The target is the CRISPR system Cms protein Csm2 from Coriobacteriia, possibly a single domain of it.

Target sequence: MAKKLVHMKLDDNLVLDEMNYADSAEKVMRRLSSERNKNNEAFCGLTTTKLRRLYSLVMNIYTKVGTLDDFEEHRTDLQYLKVKMAYEAGRDDSVKAFLSKTGLRELIGRIESYDQFILYCRYAESLVAYFKFYGGKE

Starting nanobody, numbered sequentially along the chain: QVQLVESGGGLVQPGRSLRLSCAASGYILEFVQVAWYRQAPGKQRELVASIFVFGDTKYADSVKGRFTISRDNGKNTVYLQMNSLKPEDTAVYYCNVGVGRYWGQGTQVTVSS

Modelled complex:
Amino acid sequence: MAKKLVHMKLDDNLVLDEMNYADSAEKVMRRLSSERNKNNEAFCGLTTTKLRRLYSLVMNIYTKVGTLDDFEEHRTDLQYLKVKMAYEAGRDDSVKAFLSKTGLRELIGRIESYDQFILYCRYAESLVAYFKFYGGKE
Amino acid sequence: QVQLVESGGGLVQPGRSLRLSCAASGYILEFVQVAWYRQAPGKQRELVASIFVFGDTKYADSVKGRFTISRDNGKNTVYLQMNSLKPEDTAVYYCNVGVGRYWGQGTQVTVSS
Repeated sequence: MAKKLVHMKLDDNLVLDEMNYADSAEKVMRRLSSERNKNNEAFCGLTTTKLRRLYSLVMNIYTKVGTLDDFEEHRTDLQYLKVKMAYEAGRDDSVKAFLSKTGLRELIGRIESYDQFILYCRYAESLVAYFKFYGGKE
Repeated sequence: QVQLVESGGGLVQPGRSLRLSCAASGYILEFVQVAWYRQAPGKQRELVASIFVFGDTKYADSVKGRFTISRDNGKNTVYLQMNSLKPEDTAVYYCNVGVGRYWGQGTQVTVSS
């Protein structure tokens, strides 16, 4: 029986799997690099400092989790991650727009397994890589 | 095609130092988290050190103060400087990128009197 690919679906426009997560991240980040907000800023006005903060929230959980048992121990941390990202979005319109357009916060609610958590982390890292690739500032 | 090549392992006496290297091709290490793991015979693979995209580092408690992870983006290489080596550090050391996706073949470190 063929092994089924780990996947997550946010909506009809964003379905992540082990084969496409980097391409999906690049497509989103290329678009954000060309779009401009009301202040004529790319990436929704997001800066390296703001992105570092969001990325750290994800990777702090990742470094604690090394096995399925570790993931189950830290499953409630995913709920707090969602809340922490909502807090950051509520106090910063650039973060709010970035999280909305990348799906980074909403995807947290789609994580049901360890393998899906790993896929989410790979997507997050890919967003960071393409932010730097497409010339994100500060 | 991603290739990771670890090097720098060997047999050393307790208290000595080694510097491990992880050289990458097909993957730019500047833009990703890079981690060193180790696996001793009969043990599970364990995280030793990580360096994150923005330069932050984390270490296992057993190696804090003795090991240092660093990155040379010009050479697309990550290093693990291992000082004050102990017999307990004996293991095969692996570098990893892609959040668990790509692994090197490993380099043996043996600390023995």

All structures and outcomes here were computed, and none was measured by experiment.

The first round changed V to N at position 32, in CDR1, where the valine had rested against the target's E125. The score was essentially unmoved, and the baseline stayed. The asparagine kept the same contact, apparently gaining nothing from its polar group.

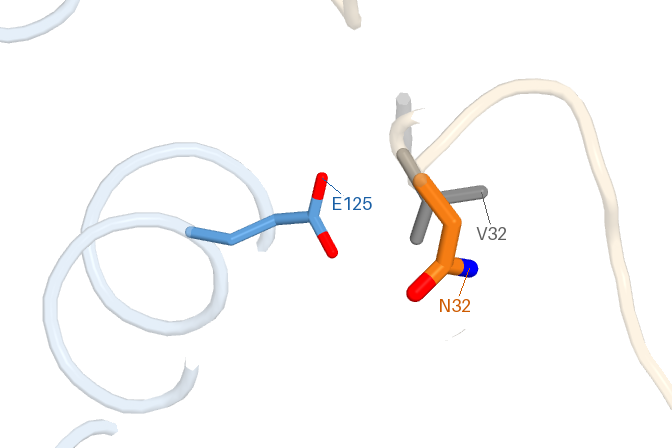
The change of V to N at position 32 is shown near E125, with the old side chain gray, the new one orange and target residues blue. In every panel, a dashed line is a polar contact in that particular model; the text counts only contacts that most of the models share.

Round two changed V to F at position 99, in CDR3. The valine had touched the target's Y62, I118, C121 and R122, with a backbone hydrogen bond to R122. The variant was a far better predicted binder and became the baseline. Phenylalanine preserved those contacts and also reached the target's M59 and E125, while the binder's Y37 gained a hydrogen bond to Y62. The larger side chain probably filled a partly hydrophobic space between helices more completely.

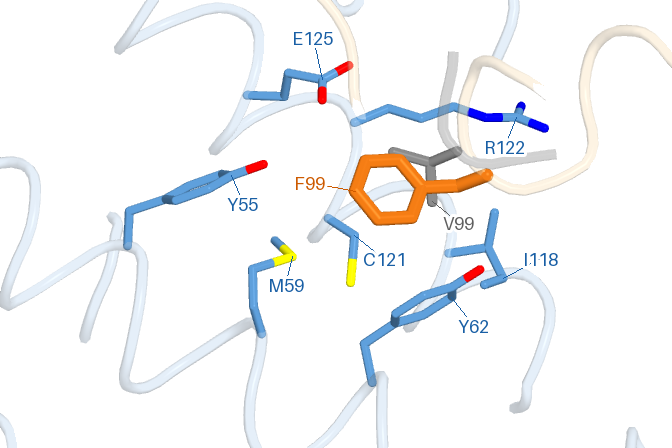
V to F at position 99 is shown with target residues including M59, Y62, I118, C121 and R122.

Round three changed F to Q at position 54, in CDR2, whose ring had lain against the target's T48, L51, R52, Y55 and V128. The result was inferior by the score and was dropped. Glutamine retained only R52 and Y55, suggesting that a flexible polar side chain covered this patch less well than an aromatic ring.

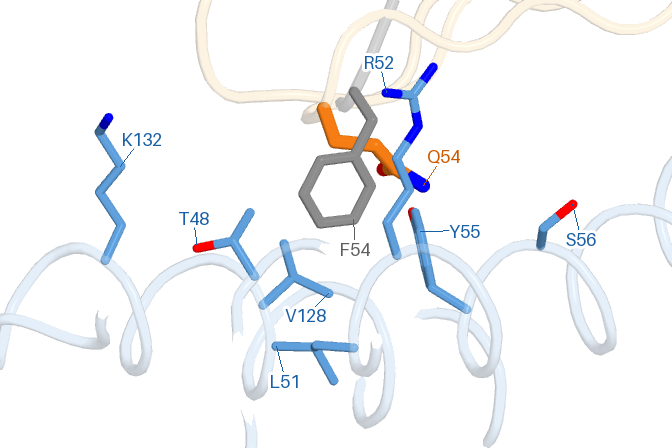
F to Q at position 54 is shown with target residues including T48, L51, R52, Y55 and V128.

In round four, the change was G to V at position 98, whose backbone had hydrogen-bonded to the target's R122. By the model, this variant was far less likely to bind, and it was discarded. It could not be placed reliably on the target, so the cause is uncertain. Valine branches close to the backbone and may have crowded or strained the loop.

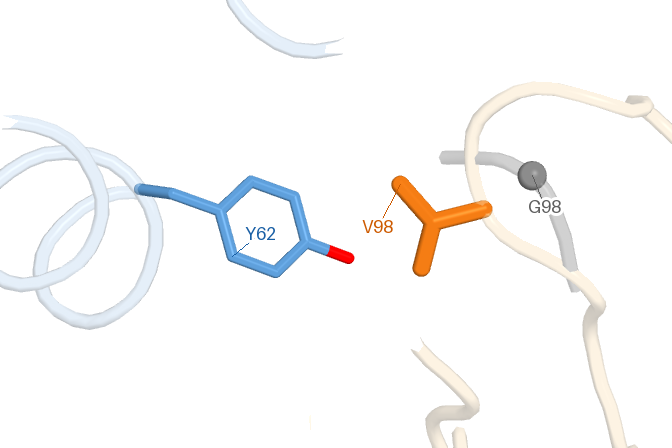
G to V at position 98 is shown near the target's Y62, with the variant laid onto the earlier design's pose.

Round five combined F to I at position 99 with R to K at position 101. The phenylalanine had occupied the site between the target's M59, Y62 and C121, and the arginine had hydrogen-bonded to the target's Y21. Predicted binding was about the same, leaving the baseline in place. Isoleucine reproduced the ring's contacts, whereas lysine only grazed the target's E18, Y21 and R122. Position 99 therefore seemed not to require an aromatic side chain.

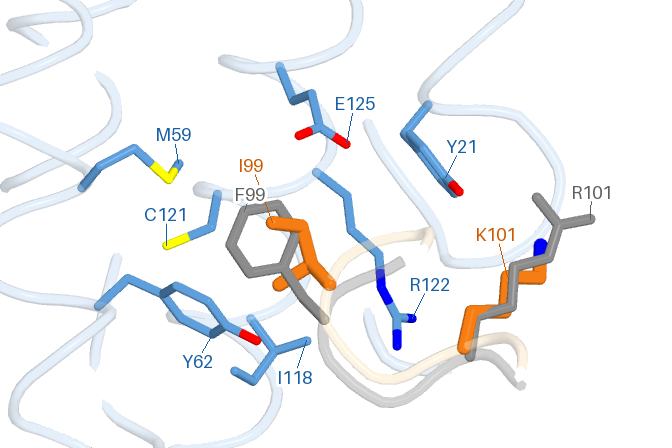
F to I at position 99 and R to K at position 101 are shown with target residues including Y21, M59, Y62 and R122.

Round six changed Q to R at position 33 and G to N at position 98. The glutamine had hydrogen-bonded to the target's Y62 and, through its backbone, to E125; the glycine had offered only its backbone bond to R122. The pair was superior by the score and was carried forward. Arginine still lay against Y62 and kept the backbone bond, though the binder's hydrogen bonds to Y62 were lost. Asparagine added bonds to the target's Y21 and R122, while the binder's R101 let go of Y21. The new bonds may explain the gain, but neither change was tested alone.

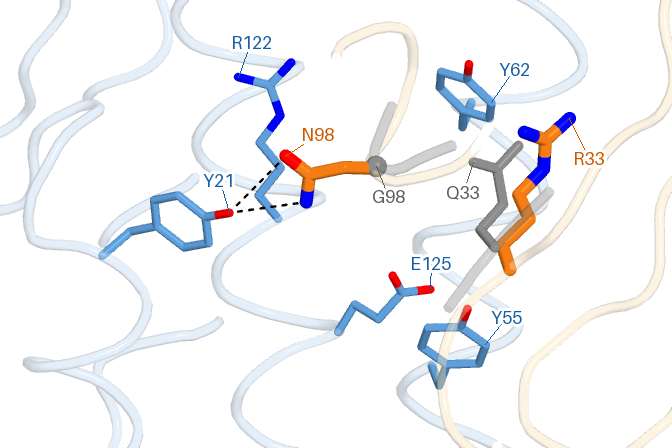
Q to R at position 33 and G to N at position 98 are shown with the target's Y21, Y55, Y62, R122 and E125.

Round seven paired F to P at position 99 with R to K at position 101. The phenylalanine had supplied both nonpolar contact and a backbone bond to the target's R122, and the arginine had sat close to that same, like-charged residue. A far poorer predicted binder resulted and was set aside. The model found no dependable arrangement for the complex. Since lysine had been tolerated in round five, proline was the likelier cause: it restricts the backbone and has no amide hydrogen to donate.

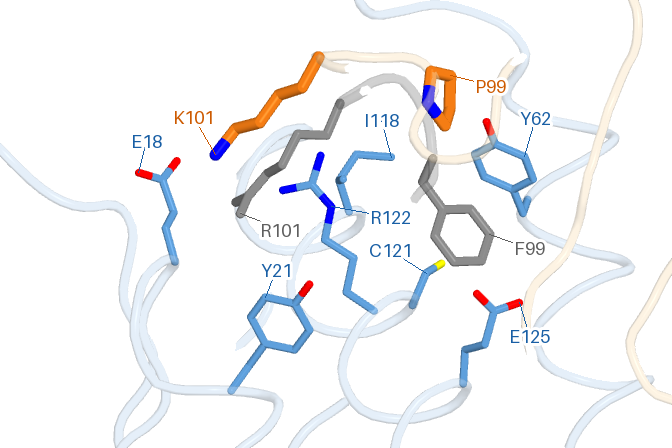
F to P at position 99 and R to K at position 101 are shown near target residues including Y21, Y62 and R122, with the variant laid onto the earlier design's pose.

Round eight changed V to T at position 32 and F to N at position 52, in CDR2. The valine had touched the target's E125, and the phenylalanine its Y55, M59 and T63. The model rated this design more likely to bind, making it the baseline. Threonine hydrogen-bonded to E125, asparagine touched only Y55, and the backbone of the binder's V53 gained a bond to the target's K132. Threonine adds a hydroxyl to a valine-like shape and may have met the carboxylate at a geometry that asparagine had missed in round one, although the credit belongs to the pair.

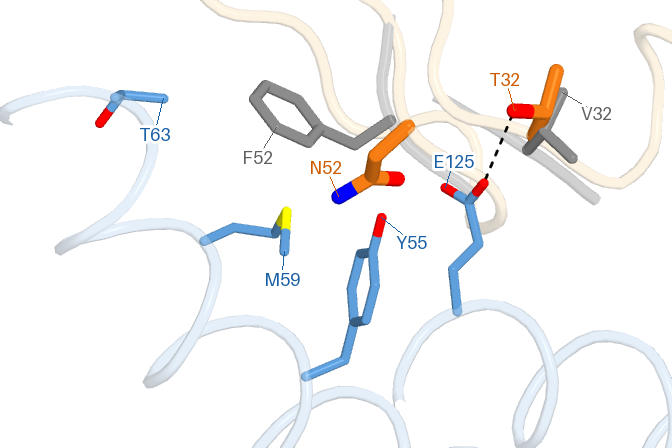
V to T at position 32 and F to N at position 52 are shown with the target's Y55, M59, T63 and E125.

In round nine, the changes were F to L at position 31 and V to I at position 53. The phenylalanine had contacted the target's A129 and K132, and the valine its Y55, E125 and V128. The score showed no real difference, so the baseline held. Leucine kept only A129, while isoleucine gave up E125 and reached A129 and K132. These neighboring hydrophobic residues may simply have redistributed their coverage of the helix.

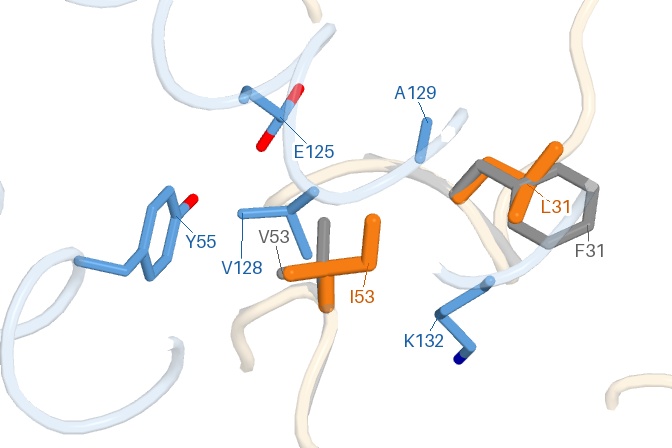
F to L at position 31 and V to I at position 53 are shown with the target's Y55, E125, V128, A129 and K132.

Round ten changed F to Y at position 31 and F to V at position 99. The former ring had touched the target's A129 and K132, the latter its M59, Y62, C121, R122 and E125. This variant was far inferior by the score and was rejected. Tyrosine lost K132, valine lost M59 and E125 despite picking up I118, and the side chain of the binder's N98 parted from R122. Round two suggested that the smaller residue at 99 accounted for much of the decline, though tyrosine may have contributed.

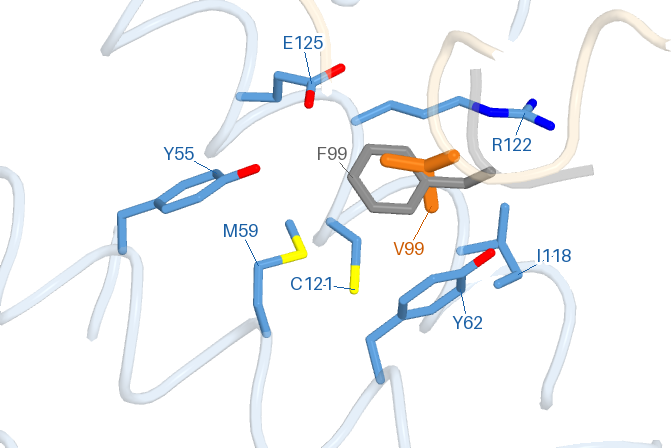
F to V at position 99 is shown with target residues including M59, Y62, C121, R122 and E125.

Round eleven changed N to Y at position 98, where the asparagine had hydrogen-bonded to the target's Y21 and R122. Predicted binding was far poorer, and asparagine was retained. Tyrosine touched both residues and still bonded to Y21, but lost the side-chain bond to R122. That loss alone hardly explained the result, since glycine had also lacked the bond. Together with round four, it suggested little tolerance for bulky or branched side chains here.

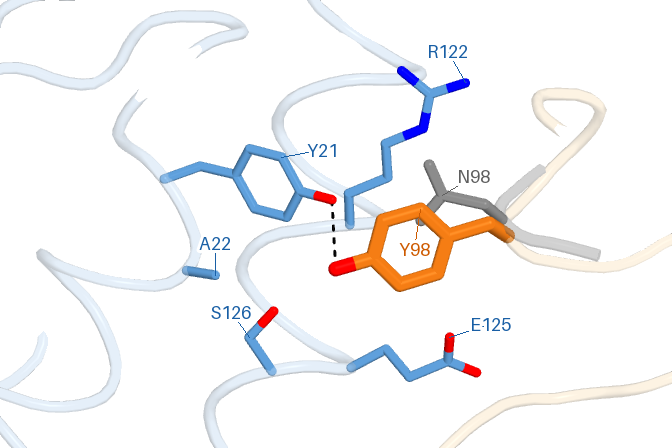
N to Y at position 98 is shown with target residues including Y21, R122 and E125.

Round twelve combined V to L at position 53 with D to L at position 56. The valine had lain against the target's Y55, E125 and V128, and the aspartate had formed a salt bridge with the target's R52. The variant was less likely to bind, by the model, and was not kept. Leucine at 53 preserved the contacts and added A129, but leucine at 56 found no lasting partner, and the binder's K58 lost its bond to the target's N60. Removal of the charge pair was a plausible cause.

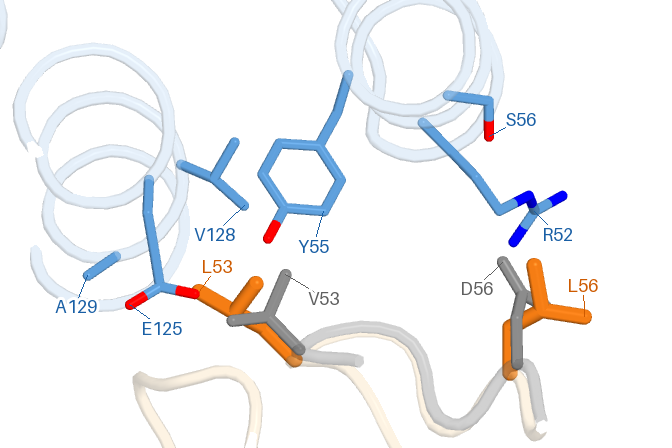
V to L at position 53 and D to L at position 56 are shown with target residues including R52, Y55 and V128.

Round thirteen changed N to T at position 52 and D to F at position 56, residues that had respectively touched the target's Y55 and paired with its R52. The outcome was a poorer predicted binder, and the baseline stood. Threonine maintained the Y55 contact, while phenylalanine leaned on R52 without complementing its charge. This again pointed to the salt bridge, though position 56 was never changed alone.

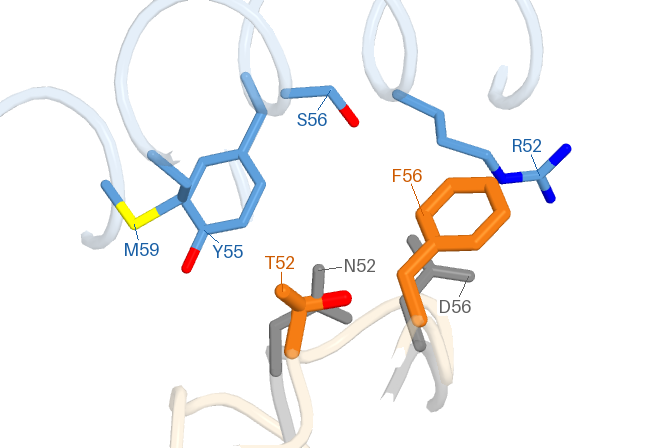
N to T at position 52 and D to F at position 56 are shown with the target's R52, Y55, S56 and M59.

Round fourteen changed F to S at position 54 and F to L at position 99. One ring had covered the patch around the target's L51, and the other the site beside its M59 and Y62. By the score the pair was far inferior, and it was abandoned. Serine lost the target's T48, L51 and V128, leucine lost M59, and the binder's N98 lost its side-chain hold on R122. A new salt bridge from the binder's E30 to the target's K132 evidently did not offset the reduced nonpolar contact.

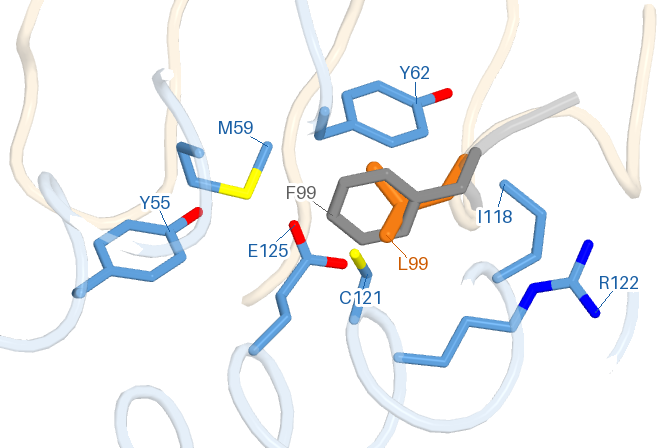
F to L at position 99 is shown with target residues including M59, Y62, C121 and R122.

Round fifteen changed R to P at position 33 and V to L at position 53. The arginine had touched the target's Y62 and made a backbone bond to E125, and the valine had made one to K132. The model judged the variant far less likely to bind, so the baseline remained. Both bonds disappeared, proline touched only the target's M59, and contacts shifted elsewhere. Leucine had kept its bond in round twelve, which implicated proline, whose backbone nitrogen cannot donate a hydrogen bond.

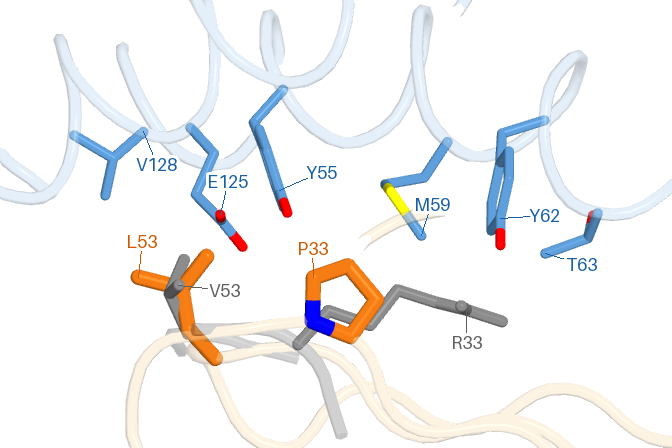
R to P at position 33 and V to L at position 53 are shown with target residues including Y55, M59, Y62 and E125.

The best design came from round eight and carried T32, R33, N52, N98 and F99. It was a far better predicted binder than the starting nanobody, with a confidently modelled interface.

Final sequence: QVQLVESGGGLVQPGRSLRLSCAASGYILEFTRVAWYRQAPGKQRELVASINVFGDTKYADSVKGRFTISRDNGKNTVYLQMNSLKPEDTAVYYCNVNFGRYWGQGTQVTVSS

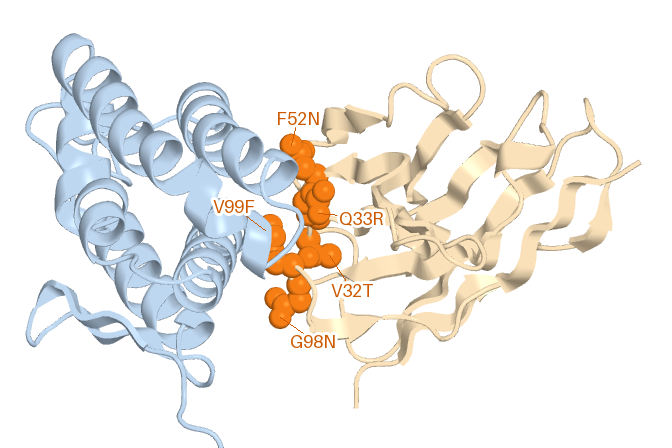
The whole final complex is shown with the target pale blue, the binder pale orange and the side chains that differ from the start as orange spheres.

For this target, the predictions favor two hydrophobic anchors on the binder. Position 99 suits phenylalanine, or perhaps isoleucine, reaching the target's M59 as well as Y62 and C121. Position 54 suits phenylalanine against the target's T48, L51, Y55 and V128. Around them, the predictions favor asparagine at 98 for the target's Y21 and R122, aspartate at 56 for its R52, and threonine at 32 and an unhindered backbone at 33 for its E125. Support for these polar choices comes largely from paired changes. Positions 31 and 53 appear to allow some hydrophobic variation, and 52 need not be aromatic. The predictions weigh against polar residues at 54, valine or tyrosine at 98, valine at 99, loss of the charge at 56, and proline at 33 or 99.